# Designing a nanobody against a Mor transcription activator domain

The target is a Mor transcription activator domain-containing protein from Hymenobacter.

Target sequence: MKVIDILNQLDEKGQLVALYRSGCINVRTYAYRDVYLRWQTLRASMRYYEDNAGAVRQVAAEMEISVPSVYRAIAGMEKTTEA

Starting nanobody, numbered sequentially along the chain: QVQLVESGGGLVQPGGSLRLSCAASGSSFDLFIMGWYRQAPGKQRELVAHIGGNGRTKYADSVKGRFTISRDNAKNTVYLQMNSLKPEDTAVYYCNERLPGTTPLGRRYSELFNSWGQGTQVTVSS

Computed backbone of the complex, before any changes:
Amino acid sequence: MKVIDILNQLDEKGQLVALYRSGCINVRTYAYRDVYLRWQTLRASMRYYEDNAGAVRQVAAEMEISVPSVYRAIAGMEKTTEA
Amino acid sequence: QVQLVESGGGLVQPGGSLRLSCAASGSSFDLFIMGWYRQAPGKQRELVAHIGGNGRTKYADSVKGRFTISRDNAKNTVYLQMNSLKPEDTAVYYCNERLPGTTPLGRRYSELFNSWGQGTQVTVSS
């Protein structure tokens, strides 16, 4: 199961904010998820179809963060966990 | 909890300079938009300048060419260099740290990541 899938399930249960407030997840986790969700929306659009790098640059501009930070967010959200 | 600690305010003559500093205690400073706002007595708080994690800056028209915002991500610190100060620059200056939200979900959580310092007084007078 990917990290993004786990975070989305927690959010659907209303638990994600509580985990942040308790210190179990940090602000970087929230920011990375927001970046990832935006990137997926852009790459599904006609403008950035098959242009993942262009979508990355657009997210970086919108969020006012570096391109490497966008790639780190994507990598972090796409990690899989295994028991 | 993120804390923002401002310093560098004070009394200065017209034409003088001051440098404000704001130290943030959080571990994710590189992701935040940092800003300086000011509020004069009887007026609404207004943006002076902000700077993104990528270094992109924006200034209020009233301070362009006189004020410079900068950040040092290694020190978790944002600065405001104020030159050619005028009496109308007199105000309490507030440091702000926020995450931009570009999705409906991100905007819902943006209030959790919008923090303010307690302010530092800048007085420009003869």

Every structure and every shift in binding we discuss is a computed prediction, not a measurement.

## 1. L105F

If the binder takes on L105F, its engagement with the target will likely be preserved. Leu105, in CDR3, only grazes the target's Asp11 and Arg33. Phenylalanine settles against Arg33, as aromatic rings often do with arginine, but to no apparent advantage. We keep leucine.

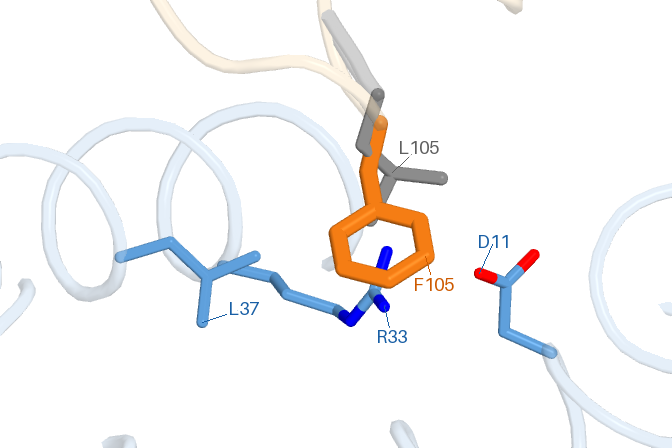
L105F near target Asp11, Arg33 and Leu37, with the old side chain gray, the new one orange and the target's residues blue. Each close-up shows one of several predicted models, with close polar atoms joined by dashes; the description keeps to bonds found in a majority of the models.

## 2. N54A

Judged against the parent sequence, N54A confers greatly diminished predicted binding. Asn54, in CDR2, rests on the target's Glu64 and Ile65 and forms a backbone-to-backbone hydrogen bond with Glu64. Alanine has the same backbone atoms, yet the complex cannot be placed reliably. Perhaps asparagine supports the local loop shape, so we retain it.

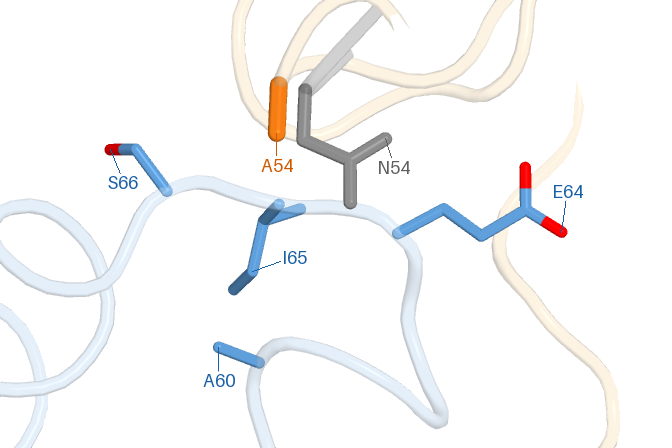
N54A beside target Glu64 and Ile65.

## 3. L31P and P100S

The L31P, P100S variant is predicted to be a far weaker binder than the parent sequence. Leu31, in CDR1, lies against the target's Arg28, Tyr32 and Ile65, while Pro100, in CDR3, meets target Met63. The variant has no dependable binding arrangement. Moving proline in or out can reshape a loop, but we cannot say which change is responsible. We drop both.

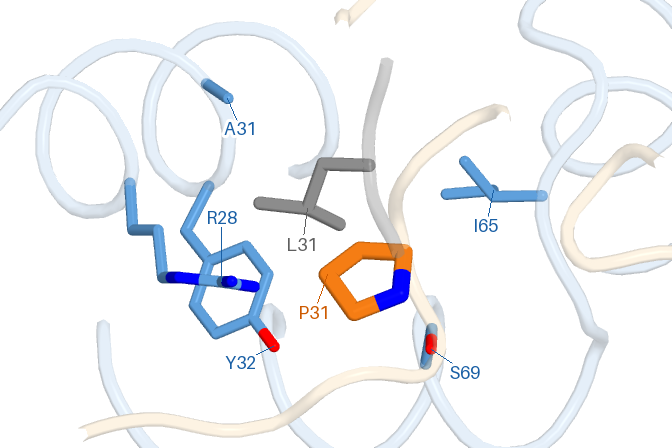
L31P near target Arg28, Tyr32 and Ile65.

## 4. F32I

For F32I, the computed verdict is inconsequential. Phe32, in CDR1, touches the target's Val27, whereas isoleucine finds no lasting partner. The binder's Leu31 gains target Ala31, and its Ile33 loses target Glu64. The ring's contact looks dispensable, but with nothing gained, phenylalanine stays.

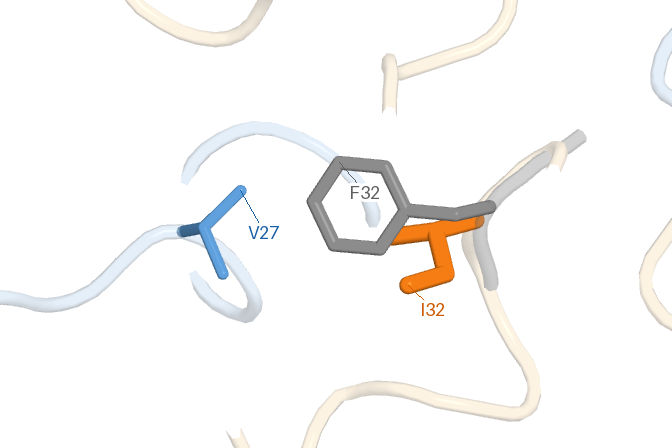
F32I beside target Val27.

## 5. L99I and P100K

Carrying L99I and P100K, the binder forms a predicted interaction that is stronger than that of the parent sequence. Both changes are in CDR3. Isoleucine contacts target Ala31, just as leucine does. Lysine keeps proline's contact with target Met63 and adds a salt bridge to Glu64, while the binder's Thr103 gains a backbone hydrogen bond to target Asp34.

Lysine plausibly suits this spot, with a hydrocarbon stem for methionine and a positive tip for glutamate. Still, the changes come together, so neither earns the credit alone. Both enter the parent sequence.

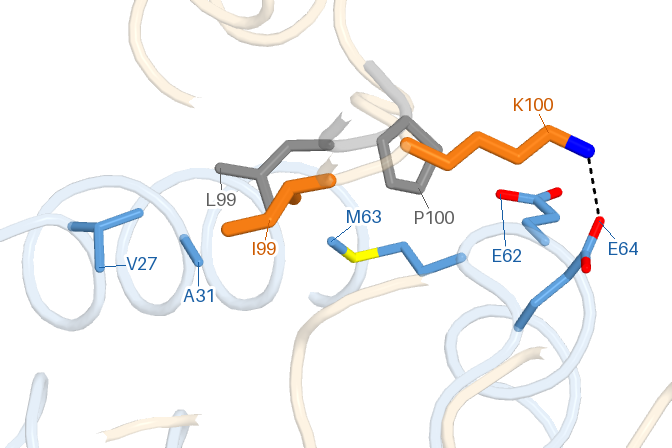
P100K and L99I near target Ala31, Met63 and Glu64.

## 6. G101H

If the binder takes on G101H, its engagement with the target will likely be impaired. At this CDR3 position, glycine and histidine alike only brush the target's Asp34. The binder's Lys100 moves against target Glu64, but Ile99 loses target Ala31 and Thr102 loses a hydrogen bond to Asp34. The polar ring seems to disturb its neighbors without finding a good fit itself. We leave it out.

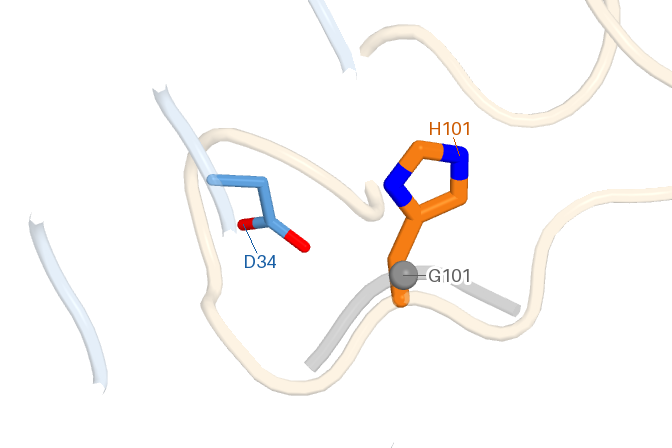
G101H beside target Asp34.

## 7. N54Y

Judged against the parent sequence, N54Y confers much poorer predicted binding. Asparagine's fit against the target's Glu64 and Ile65 gives way to a complex with no reliable placement. Small alanine and large tyrosine both fare badly, so size alone is an unlikely explanation. Asn54 stays.

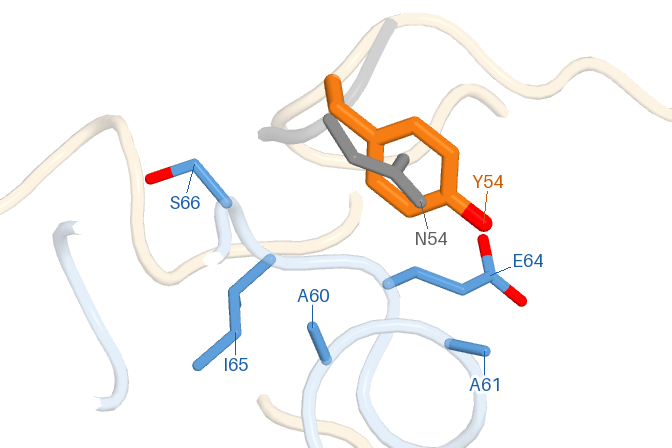
N54Y near target Ala60, Glu64 and Ile65.

## 8. F113Y

The F113Y variant is expected to be a far weaker binder than the parent sequence. Phe113, in CDR3, nestles among the target's Tyr20, Val27 and Tyr30, and tyrosine keeps only Val27. The binder's Asn54 and Thr102 lose their hydrogen bonds to target Glu64 and Asp34, respectively, and its Arg107 approaches the like-charged target Arg21.

New contacts, including a hydrogen bond from binder Tyr109 to Asp34, do not compensate. We can infer that this hydrophobic patch accommodates an extra hydroxyl poorly, and we keep phenylalanine.

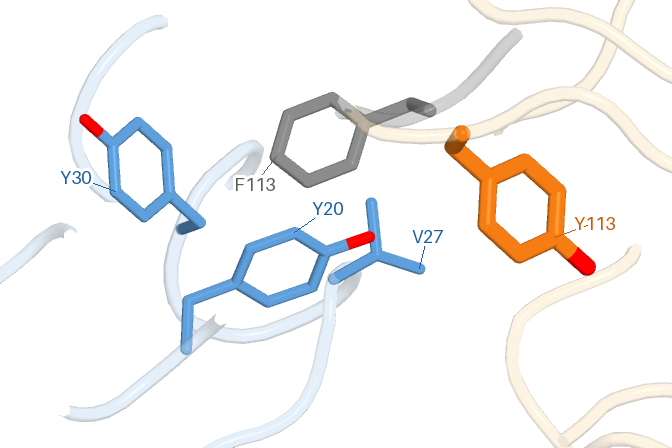
F113Y among target Tyr20, Val27 and Tyr30.

## 9. D30Y

The predicted effect of D30Y is negligible. Asp30, in CDR1, hydrogen-bonds to the target's Ser69 and forms a salt bridge with Arg72, whereas tyrosine only skims that surface. Meanwhile, the binder's Ile99 trades target Ala31 for Val27 and Tyr30, and Gly106 gains a backbone hydrogen bond to target Tyr30. These gains may offset the loss, or the salt bridge may be worth little. Aspartate remains.

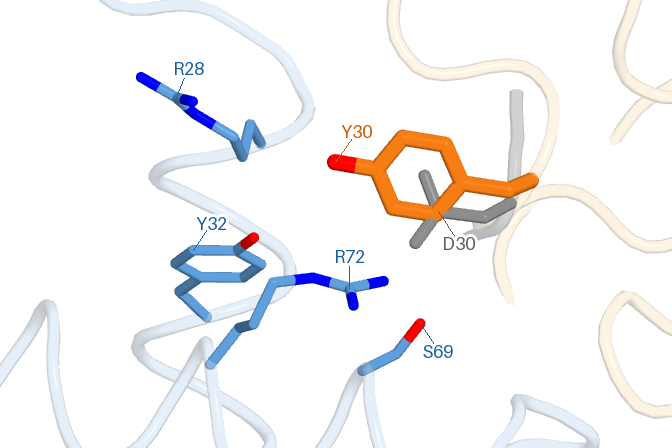
D30Y near target Arg28, Ser69 and Arg72.

## 10. N54R

Carrying N54R, the binder forms a modelled interaction that is far weaker than that of the parent sequence. Arginine might look like a natural partner for the target's Glu64. Yet asparagine's contacts with Glu64 and Ile65 are again replaced by an uncertain arrangement. Local geometry seems to matter more than opposite charge, and we keep Asn54.

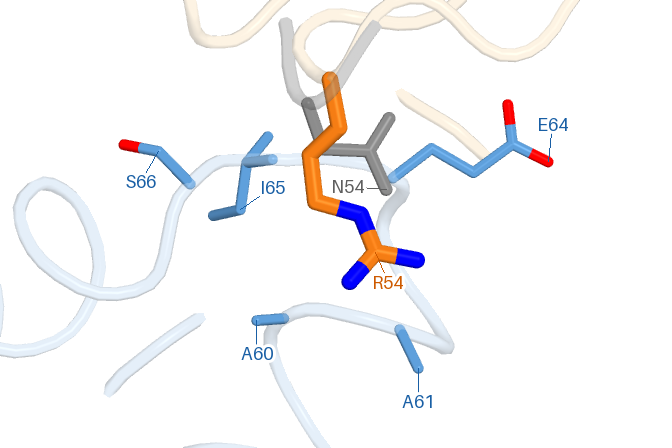
N54R near target Glu64, Ile65 and Ser66.

## 11. T102V

If the binder takes on T102V, its engagement with the target will likely be enhanced. Thr102, in CDR3, lies against the target's Arg38, Glu62 and Met63 and hydrogen-bonds to Asp34 through both backbone and side chain. Valine swaps the hydroxyl for a methyl, so it rests against Asp34 with only the backbone bond, keeping the other contacts.

Elsewhere, the binder's Ile99 shifts from target Ala31 to Val27, Lys100 leans on Glu64, and Gly106 bonds to Tyr30, although Asn54 loses its backbone bond. Nonpolar packing appears more valuable here than the hydroxyl. Val102 joins the parent sequence.

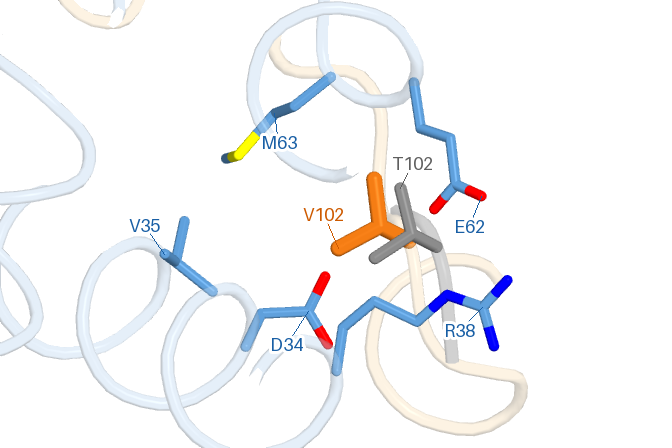
T102V among target Asp34, Arg38, Glu62 and Met63.

## 12. S110K

Judged against the parent sequence, S110K confers diminished predicted binding. Ser110, in CDR3, makes a backbone hydrogen bond to the target's Tyr30, while lysine holds no persistent contact. The binder's Asn54 recovers its bond to target Glu64, but the long, charged side chain may unsettle CDR3. We keep serine.

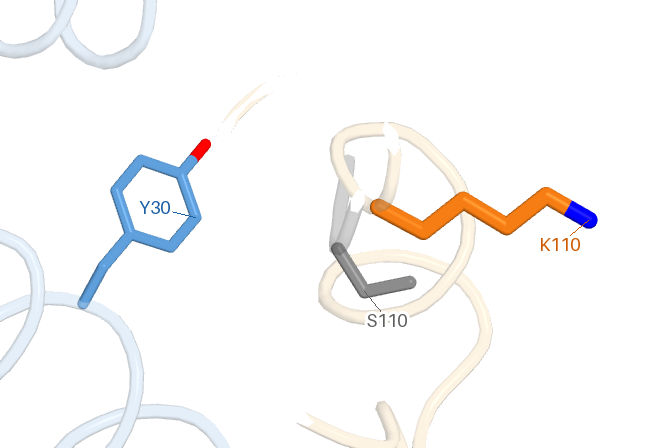
S110K beside target Tyr30.

## 13. G101L

The G101L variant is predicted to be a stronger binder than the parent sequence. Glycine hardly reaches the target's Tyr30 and Asp34, whereas leucine sits against Asp34. The binder's Leu105 now meets target Leu37, and Tyr109 both touches and hydrogen-bonds to target Asp11. In exchange, Lys100 and Val102 give up some packing, and Gly106 loses its bond to Tyr30.

Histidine fares worse here, though in an earlier parent sequence, so bulk alone is probably not the point. A flexible, nonpolar side chain may seat the loop better. We carry Leu101 forward.

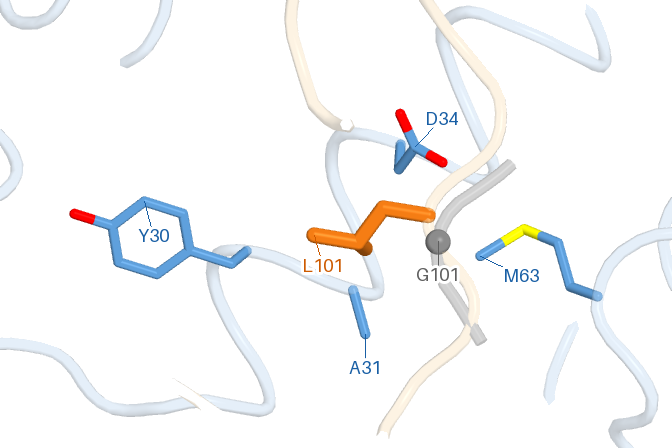
G101L near target Tyr30, Asp34 and Met63.

## 14. S28A

For S28A, the computed verdict is neutral. Ser28, in CDR1, is in marginal contact with the target's Val27 and Arg28. Alanine rests on Arg28, but so small a contact apparently adds little. Serine stays.

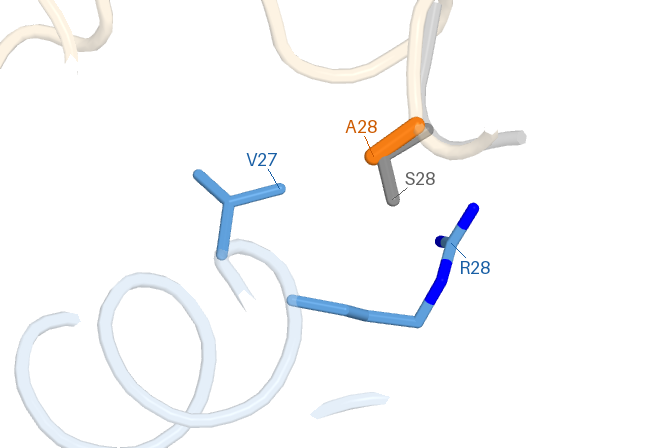
S28A beside target Val27 and Arg28.

## 15. I99G

Carrying I99G, the binder forms a predicted interaction that is far weaker than that of the parent sequence. Ile99 presses on the target's Val27, and glycine has no side chain to do so. The binder's Tyr109 also loses its packing against target Asp11, despite gains at Ser28 and Lys100. Since leucine and isoleucine both serve at position 99, hydrophobic bulk probably fills the interface and steadies CDR3. We retain isoleucine.

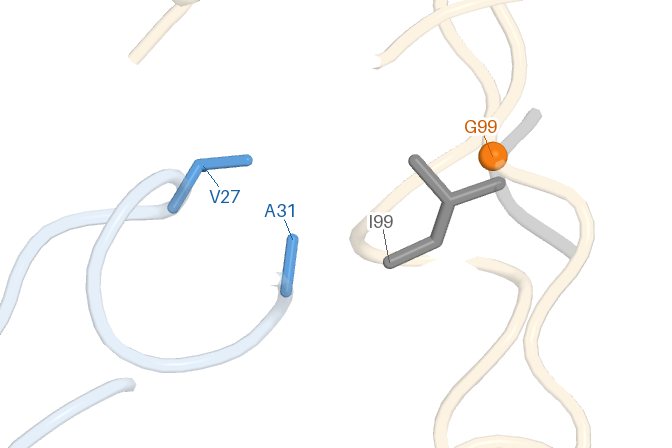
I99G near target Val27 and Ala31.

## 16. G106E

If the binder takes on G106E, its engagement with the target will likely be reduced. Gly106, in CDR3, scarcely meets the target's Asp34. Glutamate forms a salt bridge with target Arg33 but also lies against the negative Asp34, and the binder's Tyr109 loses its packing on target Asp11. Charge repulsion or lost backbone freedom may outweigh the new bridge. Glycine remains.

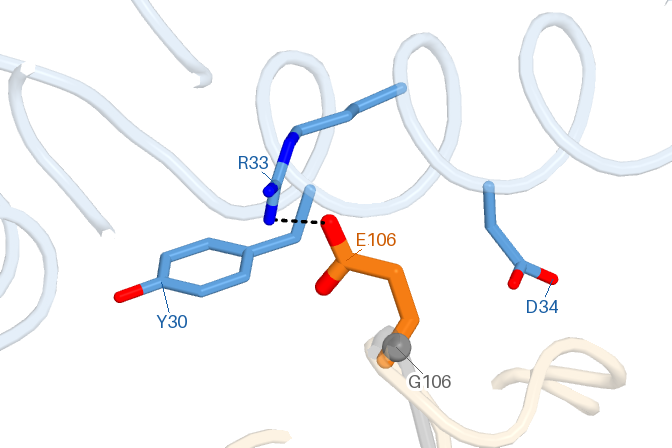
G106E near target Arg33 and Asp34.

## 17. L31Y and L112T

Judged against the parent sequence, L31Y with L112T confers diminished predicted binding. In CDR1, tyrosine gives up leucine's contact with target Arg28, keeps Tyr32, reaches Ala31 and Ile65, and hydrogen-bonds to the backbone of Ser69. In CDR3, threonine touches target Tyr20, which Leu112 only grazes.

However, the binder's Leu105 and Tyr109 lose their packing on target Leu37 and Asp11. Those losses may outweigh the gains, though we cannot separate the two changes. Neither is kept.

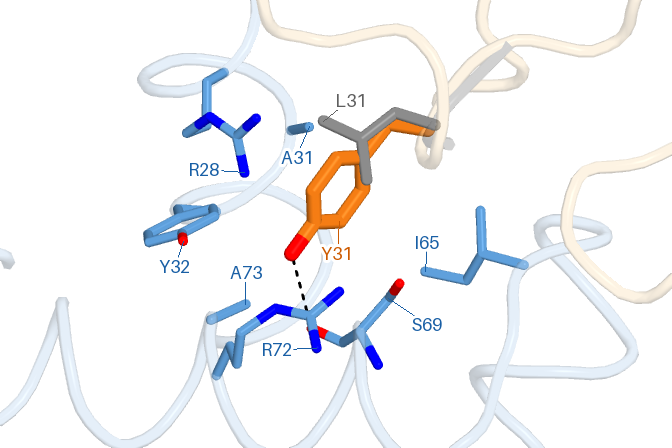
L31Y near target Ala31, Tyr32, Ile65 and Ser69.

## 18. N54R and L101G

The N54R, L101G variant is predicted to be a far weaker binder than the parent sequence. This time arginine keeps the backbone bond to target Glu64 and spreads over Ala60, Ala61, Glu64 and Ile65. Glycine surrenders leucine's packing against target Asp34. The binder's Ser28 and Leu31 gain contacts, but Asp30 loses its salt bridge to target Arg28, Ile33 loses Glu64, and Lys100 loses Met63.

Earlier rounds disfavor both arginine and glycine at these positions, so both may contribute. We discard the pair.

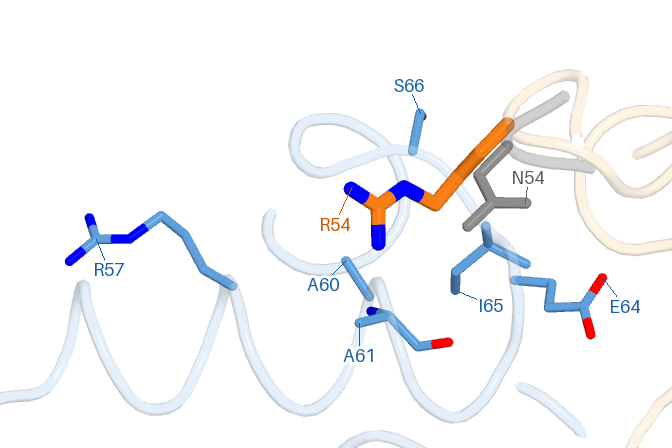
N54R near target Ala60, Ala61, Glu64 and Ile65.

## What the predictions favor

Our best design comes from round 13 and carries L99I, P100K, G101L and T102V. It is predicted to bind far better than the starting nanobody, with a confidently modelled interface.

Its sequence is: QVQLVESGGGLVQPGGSLRLSCAASGSSFDLFIMGWYRQAPGKQRELVAHIGGNGRTKYADSVKGRFTISRDNAKNTVYLQMNSLKPEDTAVYYCNERIKLVTPLGRRYSELFNSWGQGTQVTVSS

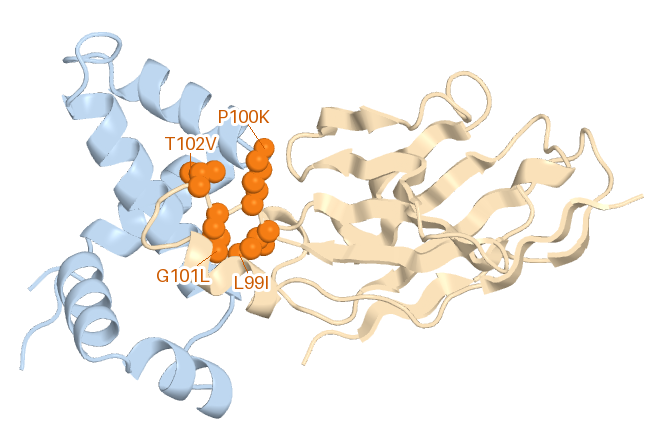
The whole final complex, with the target pale blue, the binder pale orange and the side chains that differ from the start as orange spheres.

So what does this target want? The predictions favor a largely nonpolar CDR3 laid against its helices. That means a branched hydrophobic residue at binder position 99 for target Val27, leucine at 101 against Asp34, and valine at 102 against Arg38 and Met63. Phenylalanine at 113 suits the target's Tyr20, Val27 and Tyr30.

Polar contacts complete the modelled fit. The binder's Val102 backbone and Thr103 bond to target Asp34, and Tyr109 bonds to Asp11. Lysine at 100 pairs with target Glu64, though its benefit is seen only alongside Ile99. In CDR2, asparagine at 54 is favored over every replacement tried. In CDR1, Leu31 rests on target Arg28 and Tyr32, and both variants that replace it fare worse, each with a second change.

Binder positions 28, 30, 32 and 105 tolerate the changes tried. The predictions argue against glycine at 99, histidine at 101, glutamate at 106, lysine at 110 and tyrosine at 113. Above all, they favor judging a new salt bridge or hydrogen bond by what it costs the surrounding packing.